The target is the helix-hairpin-helix DNA-binding motif class 1 domain-containing protein from an Oscillospiraceae bacterium.

Target sequence: MNVPGIGEIILEGLRDQVTVGAPSVTAASAGTTHEITQDYNSGLININTATASQLTALNGIGETKAAAIVEYREQYGDFGSVDELLNVPGIGEKTLANIRGQITV

Starting binder sequence: SNSVEIWFDDDKITVVARSGGRMIFPEPFRGIDPKDIKNFKKALGVGKDDPIEVDESNVDEIIEEAKKYLDEKTVEKIKEALKEALEIVKSQ

Computed backbone of the complex, before any changes:
Amino acid sequence: MNVPGIGEIILEGLRDQVTVGAPSVTAASAGTTHEITQDYNSGLININTATASQLTALNGIGETKAAAIVEYREQYGDFGSVDELLNVPGIGEKTLANIRGQITV
Amino acid sequence: SNSVEIWFDDDKITVVARSGGRMIFPEPFRGIDPKDIKNFKKALGVGKDDPIEVDESNVDEIIEEAKKYLDEKTVEKIKEALKEALEIVKSQ
């Protein structure tokens, strides 16, 4: 009798939404990571390694301020903490507060 | 190229001397009321994120404008920083 397994199917019910996922699975997952987290809210920008272009993604940081950050670290060495951004021309307390949750060293 | 610049943020002003594109003296002045910085920038005609270039032709005008918006102690520090920066870029 193949009926005894009914109870176990219920435990697998968490997978019934998987039918929607099947169309997107195969080759796309191999070469693409763009279905993962949207990067603004999931990744931190390392202020010691980021390019000026990458730094402009930060709120309140345009091309001029991004260049100043890169110039400062190239001249004075890597930042030891995110608070050292306050030494960069054009970066003040409000700007740092706005970006603190998005940056790291 | 050599230049002297004033950089602005909401709560600080920084005097920068540049020689060959490198910053020599980033002199930050913190704890300034953001309203005073905003009004000072507006009086100078400065874009939101742009520094202003300083030379011997405009430094006195800039200092006189700063006196209208910033306290005397801050103005004196900025004045001394600008004079030192101008000497450095002249000697380069």
């Amino acid at each position: 009798m193949n009926v005894p397994g009914i109870g176990e199917i219920i435990l697998e019910g968490l997978r019934d939404q998987v039918t929607v996922g099947a169309p997107s699975v195969t080759a796309a997952s191999a070469g693409t990571t763009h279905e993962i987290t949207q990067d603004y809210n999931s990744g931190l920008i390392n202020i010691n390694t980021a390019t000026a272009s990458q730094l402009t993604a930060l709120n309140g940081i345009g091309e001029t301020k991004a260049a100043a950050i890169v110039e400062y670290r190239e001249q004075y060495g890597d930042f030891g903490s995110v608070d050292e951004l306050l030494n960069v021309p054009g970066i003040g307390e409000k700007t740092l507060a706005n970006i603190r949750g998005q940056i790291t060293v | 190229s050599n230049s002297v610049e004033i950089w602005f943020d909401d709560d600080k002003i920084t005097v920068v001397a540049r020689s060959g594109g490198r910053m020599i003296f980033p002199e930050p002045f913190r704890g300034i009321d953001p309203k005073d910085i905003k009004n000072f920038k507006k009086a100078l005609g400065v874009g939101k994120d742009d520094p202003i270039e300083v030379d011997e032709s405009n430094v006195d005008e800039i200092i006189e404008e700063a006196k209208k918006y910033l306290d005397e102690k801050t103005v004196e520090k900025i004045k001394e920083a600008l004079k030192e920066a101008l000497e450095i870029v002249k000697s380069q």

Every structure here is computed, as is every verdict on whether a change helps, harms or preserves binding; nothing is measured.

## Mutant 1: D9Y

Q: What happens with D9Y, in the binder's first strand?

A: The mutant scores far below the starting design. D9 forms a salt bridge with target K65, lies against the G90–G92 loop, and hydrogen-bonds to the G92 backbone and to T95. With tyrosine, no reliable complex is predicted. A bulky, neutral ring probably cannot replace a small carboxylate in this polar niche.

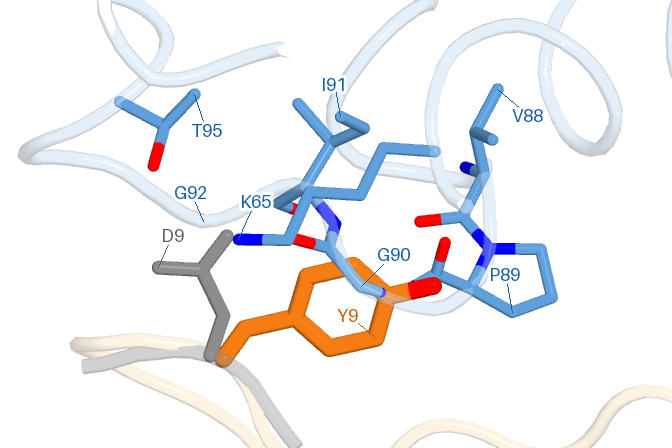
D9Y, overlaid on the earlier pose, near target K65, G92 and T95, with the old side chain gray, the new one orange and target residues blue. In every panel, a dashed line is a polar contact in that particular model; the text follows the consensus of the predictions, so the two can differ.

## Mutant 2: M23R

Q: How does M23R, in the binder's third strand, fare?

A: It comes out behind in the prediction. M23 rests on target E71 and Y72, and its backbone hydrogen-bonds to Q75. Arginine might seem a natural partner for E71, but the model cannot place this mutant with confidence. The site may prefer a flexible, nonpolar chain to a charged one.

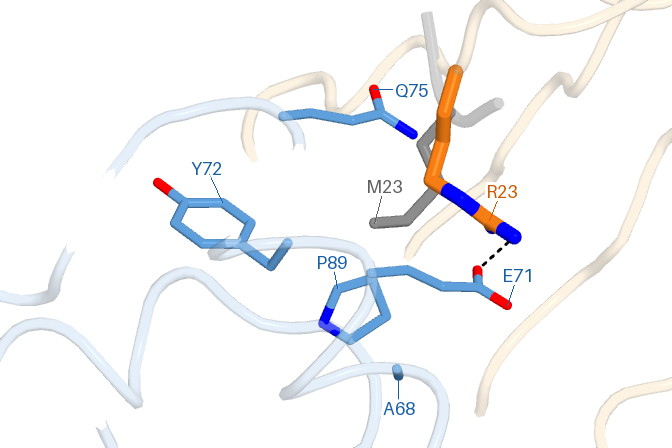
M23R beside target E71, Y72 and Q75.

## Mutant 3: M23I

Q: And what about M23I at the same position?

A: The predicted effect is negative, and the binding mode is again uncertain. Isoleucine is hydrophobic like methionine, but shorter and branched near the backbone. Reaching target E71 and Y72 therefore seems to depend on shape as well as oiliness.

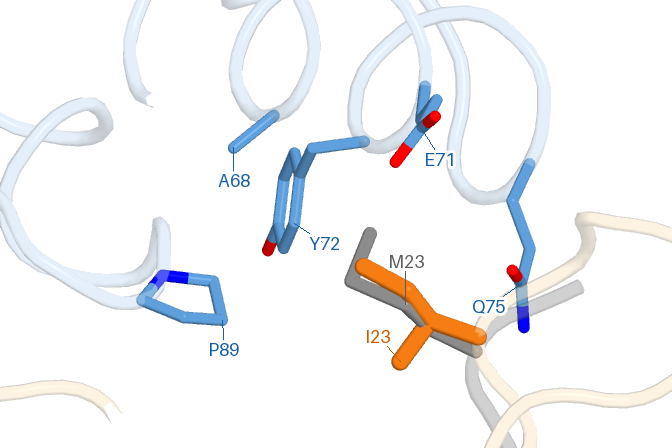
M23I near target E71, Y72 and Q75.

## Mutant 4: P28N

Q: What does P28N do in the binder's third strand?

A: It scores above the starting design and becomes the best design so far. Proline has no lasting contact with the target, while asparagine just grazes target L86 and N87. Elsewhere, binder D11 gains a hydrogen bond to the target's K94 backbone but sits near the like-charged E93, and binder M23 leaves target Y72. The new contact is faint, so the benefit may come from freeing a backbone that proline constrains.

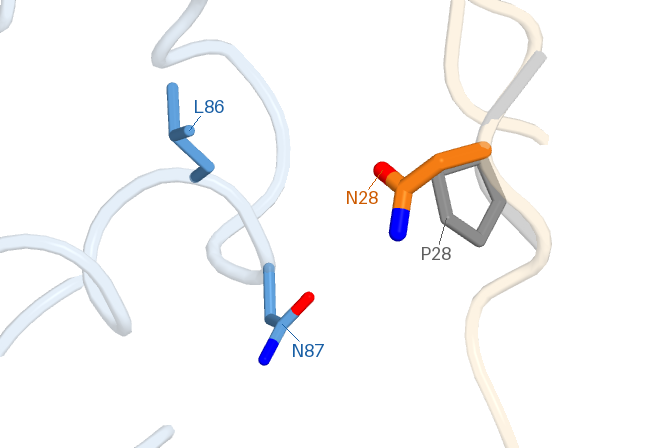
P28N next to target L86 and N87.

## Mutant 5: W7L

Q: With N28 in place, what follows from W7L in the binder's first strand?

A: This mutant is expected to be a weaker binder than the best design so far. Tryptophan spreads across target T64, A68, P89 and G90, whereas leucine yields no dependable docked structure. In this sequence, the smaller side chain may leave too much of that surface uncovered.

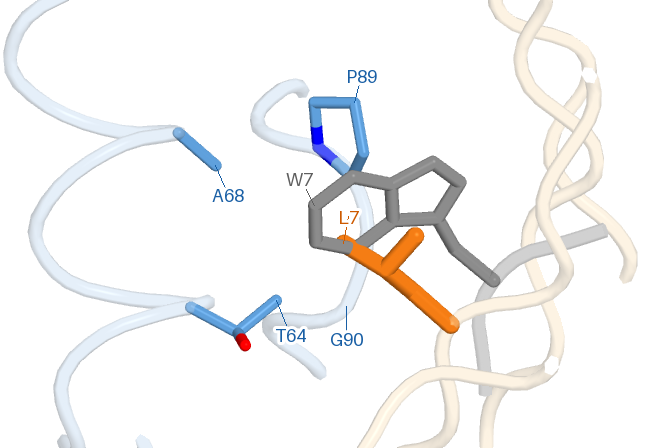
W7L among target T64, A68, P89 and G90.

## Mutant 6: P51N

Q: Where does P51N, in the binder's fourth strand, land?

A: It scores below the best design so far. Proline and asparagine both only brush target T64, but their surroundings differ. Binder D50 settles against target T64 and K65, while binder D49 stops packing on K65. Binder K12 also loses touch with target G92, and D11 loses its bond to the target's K94 backbone. These indirect losses may outweigh the gains.

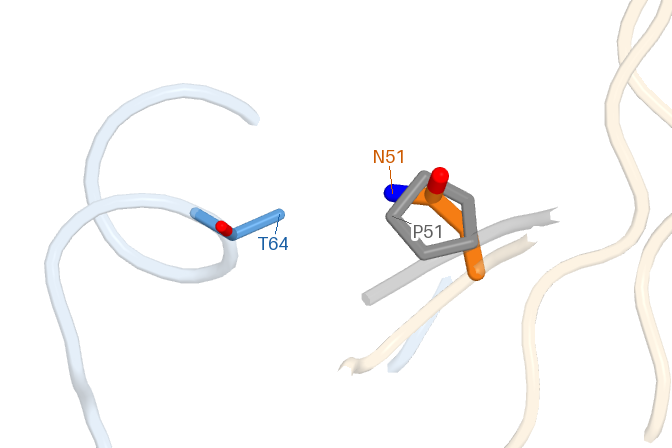
P51N beside target T64.

## Mutant 7: D11S

Q: What is the effect of D11S, in the loop between the binder's first two strands?

A: The predicted effect is negative. D11 packs against target G92 and E93 and hydrogen-bonds to the backbone of E93 and K94. Serine keeps only the bond to E93. It removes the like charge near E93, but that relief apparently does not repay the lost fit.

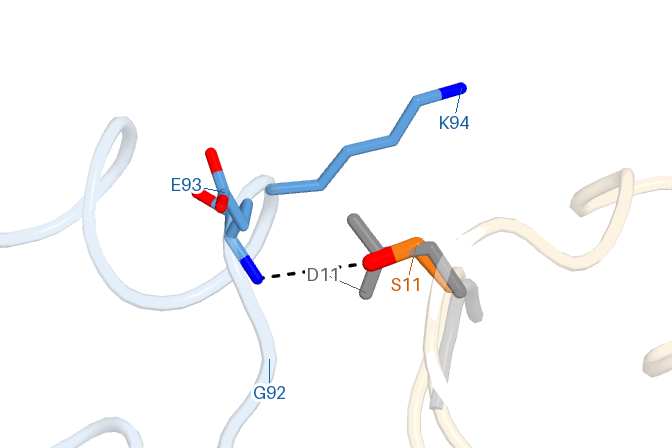
D11S at target G92, E93 and K94.

## Mutant 8: N28A

Q: What if the binder takes N28A?

A: The prediction is essentially unchanged, and N28 stays. Alanine gives up the light touch on target L86 and N87, and binder K12 no longer packs against target I91. Since alanine does about as well as asparagine, the earlier gain plausibly owes more to removing proline than to adding an amide.

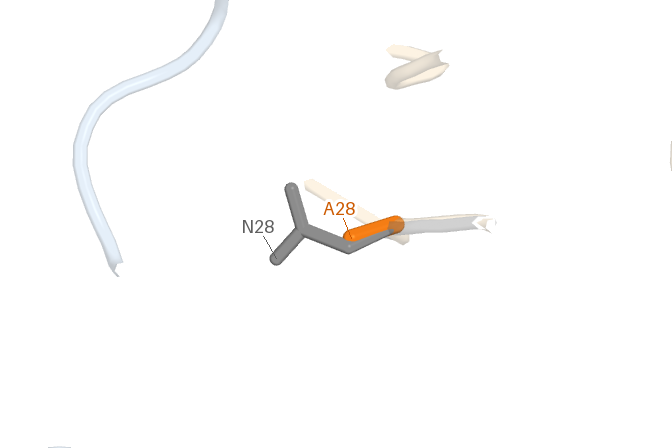
N28A, with the old binder overlaid on the new pose and no target residue near enough to draw.

## Mutant 9: T14S

Q: How does T14S, in the binder's second strand, compare?

A: It comes out ahead in the prediction and is carried forward with N28. Serine rests on target P89 just as threonine does, and binder P26 now reaches P89 too. Dropping a methyl group may let the binder's sheet settle more closely around this proline.

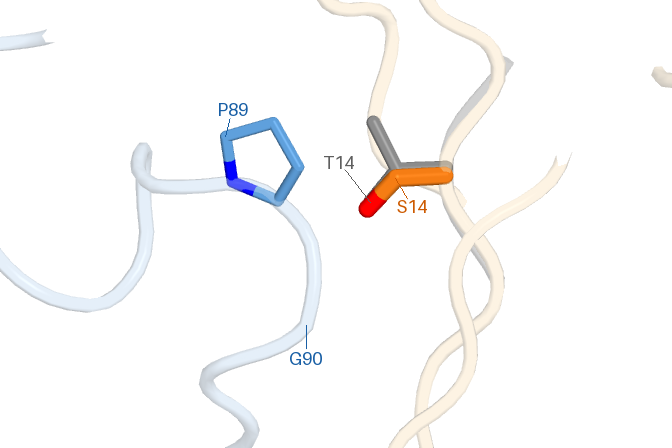
T14S against target P89 and G90.

## Mutant 10: R22K

Q: What comes of R22K, in the binder's third strand?

A: It scores level with the best design so far, so R22 remains. Arginine skims target Q75, and lysine lies against it more fully. Both are long and positively charged, and this peripheral contact seems indifferent to the choice.

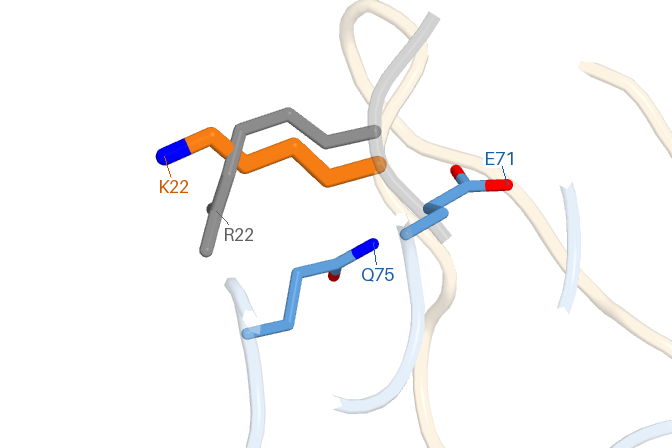
R22K near target E71 and Q75.

## Mutant 11: V16H

Q: How does the binder respond to V16H in its second strand?

A: The mutant is expected to be a much weaker binder. Valine makes a compact, nonpolar contact with target P89, and with histidine the model finds no convincing pose. A larger, polar ring probably crowds the proline.

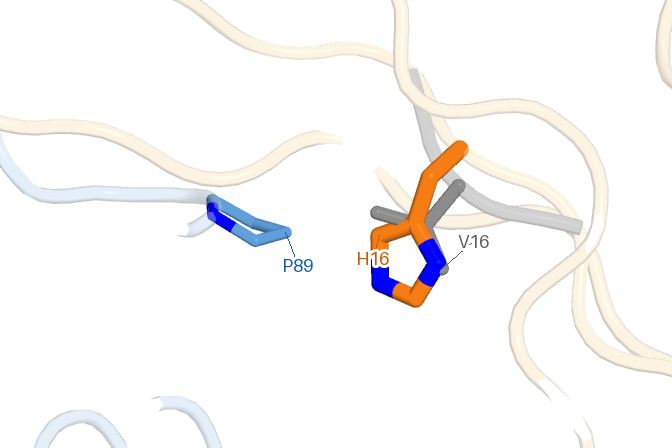
V16H facing target P89.

## Mutant 12: D11E

Q: Back in the binder's loop, what does D11E do?

A: It scores far below the best design so far. Glutamate keeps the hydrogen bonds to the target's E93 and K94 backbone, along with the packing and like charge at E93. It loses contact with target G92, and the backbone of binder F8 loses its bond to target K65. The extra methylene may push the loop out of register, though these modest changes do not fully explain so large a drop.

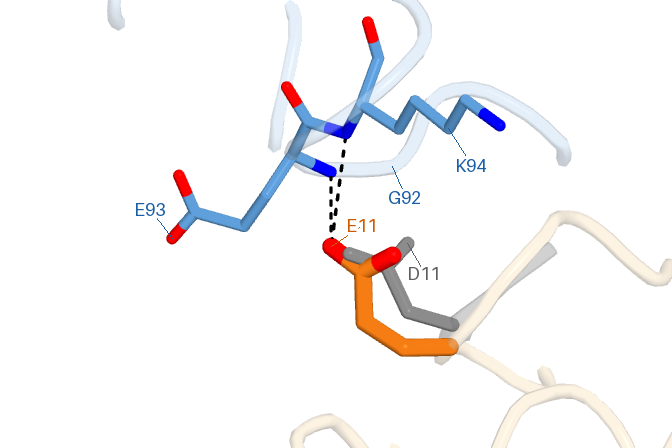
D11E at target G92, E93 and K94.

## Mutant 13: R18N

Q: What is predicted for R18N, in the binder's second strand?

A: The predicted effect is strongly negative. R18 forms a salt bridge with E71 on a target helix, and the asparagine mutant has no trustworthy placement. Being short and neutral, asparagine probably lacks both the reach and the charge for this pairing.

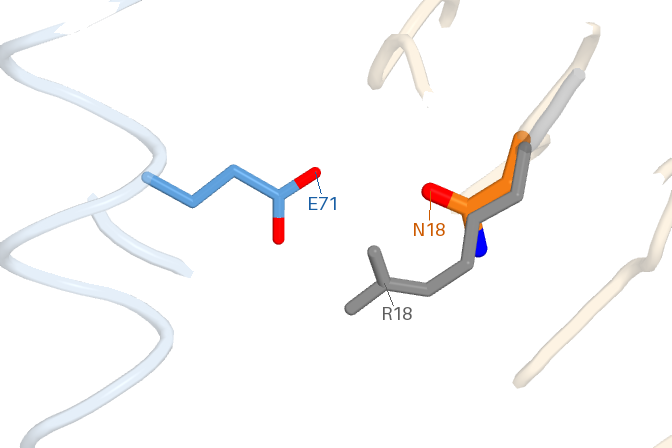
R18N opposite target E71.

## Mutant 14: M23H

Q: How does the binder fare with M23H?

A: It falls far behind in the prediction. Methionine now lies against target E71 and P89, with its backbone bonded to Q75, while histidine leaves the complex poorly defined. Taken with arginine and isoleucine, this suggests that the site suits a long, pliable, nonpolar side chain.

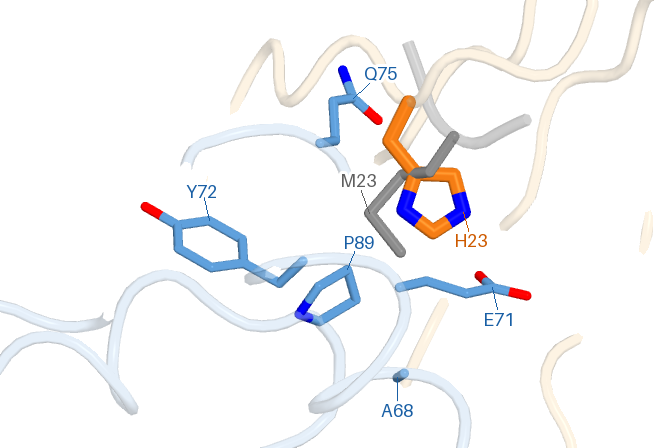
M23H near target E71, Q75 and P89.

## Mutant 15: W7L

Q: What does W7L do in a binder carrying both N28 and S14?

A: It scores far above the best design so far and is kept. Leucine holds on to target T64, P89 and G90 but gives up A68. Binder S14 gains a hydrogen bond to the target's G90 backbone, while binder D9 and R18 pack against target K65 and E71, respectively. Binder D11 stops packing on target E93, and M23 loses its backbone bond to Q75.

The only difference from mutant 5 is T14S, so the value of leucine depends on that neighbor in the adjacent strand. Together, the smaller side chains may let the sheet approach the target's loop more closely.

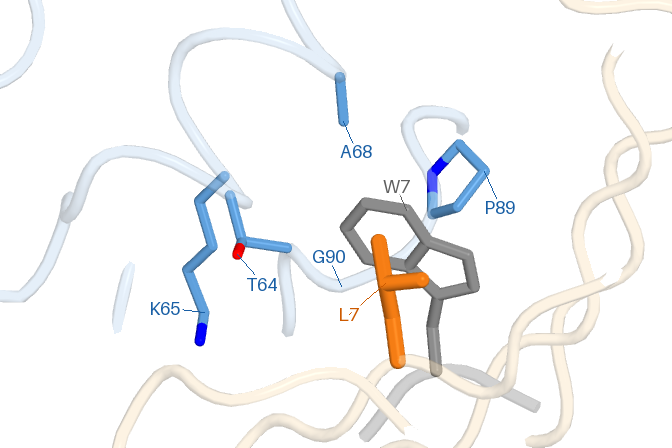
W7L among target T64, K65, A68, P89 and G90.

## Mutant 16: P51K

Q: What does P51K bring to the binder's fourth strand?

A: It is expected to be a stronger binder and joins L7, S14 and N28 in the best design so far. Lysine packs against target T64, as proline does, while the salt bridge to target K65 passes from binder D49 to D50. Removing proline cannot be the whole explanation, because asparagine scores below it here. Lysine's long aliphatic stem may preserve the T64 contact while the neighboring loop rearranges.

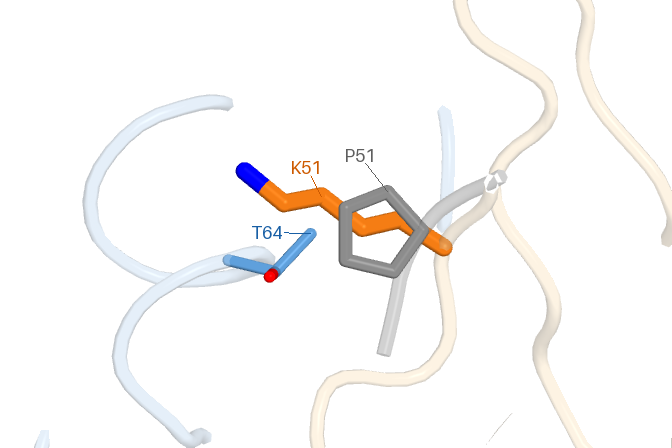
P51K beside target T64.

## Mutant 17: D9L

Q: What happens with D9L, in the binder's first strand?

A: The mutant comes out far behind in the prediction. D9 still pairs with target K65, nestles against G90 and G92, and hydrogen-bonds to the G92 backbone and T95. Leucine gives no credible bound arrangement. It is much closer to aspartate in size than tyrosine is, which suggests that the carboxylate itself matters.

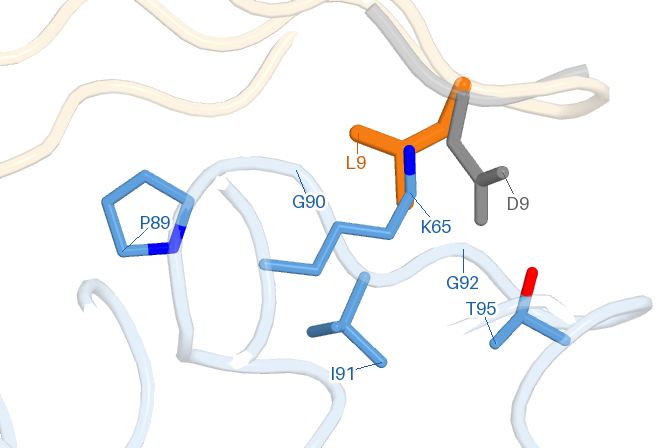
D9L, overlaid on the earlier pose, near target K65, G92 and T95.

## What this target wants

The best design overall is mutant 16, which carries W7L, T14S, P28N and P51K. It scores far above the starting design, and its interface is predicted with confidence.

Final binder sequence: SNSVEILFDDDKISVVARSGGRMIFPENFRGIDPKDIKNFKKALGVGKDDKIEVDESNVDEIIEEAKKYLDEKTVEKIKEALKEALEIVKSQ

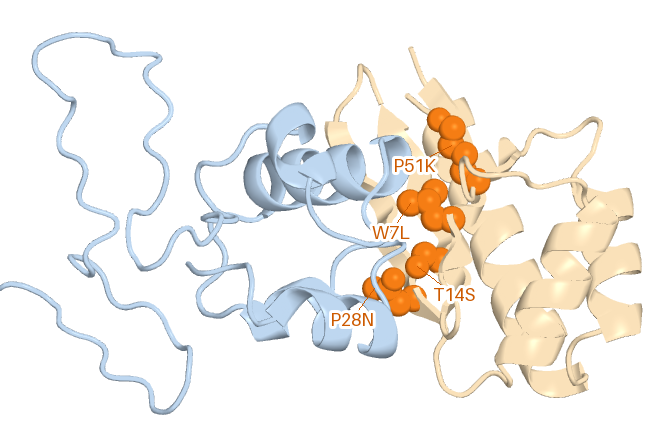
The whole final complex, with the target pale blue, the binder pale orange and the side chains that differ from the start as orange spheres.

The predictions favor a binder sheet fitted closely around target P89 and G90. Binder L7, S14, V16, M23 and P26 all touch P89. Position 16 suits a compact nonpolar side chain, and position 23 suits flexible methionine, which also covers target A68, E71 and Y72. Leucine at position 7 is favored with serine at 14, but not with threonine.

Around this patch, the predictions favor precisely placed polar groups: binder D9 for target K65, G92 and T95, binder R18 for target E71, and binder D11 for the target's E93 and K94 backbone. Binder K12 and R30 also hydrogen-bond to the target's backbone, though no mutation tests them.

The edges are more forgiving. Binder position 22 accepts arginine or lysine, and position 28 accepts asparagine or alanine in place of proline. Position 51 is more selective, favoring lysine over proline and proline over asparagine.

The predictions argue against replacing the charges of binder D9 or R18, shortening or lengthening D11, putting histidine at 16, or putting a charged, branched or ring-shaped side chain at 23.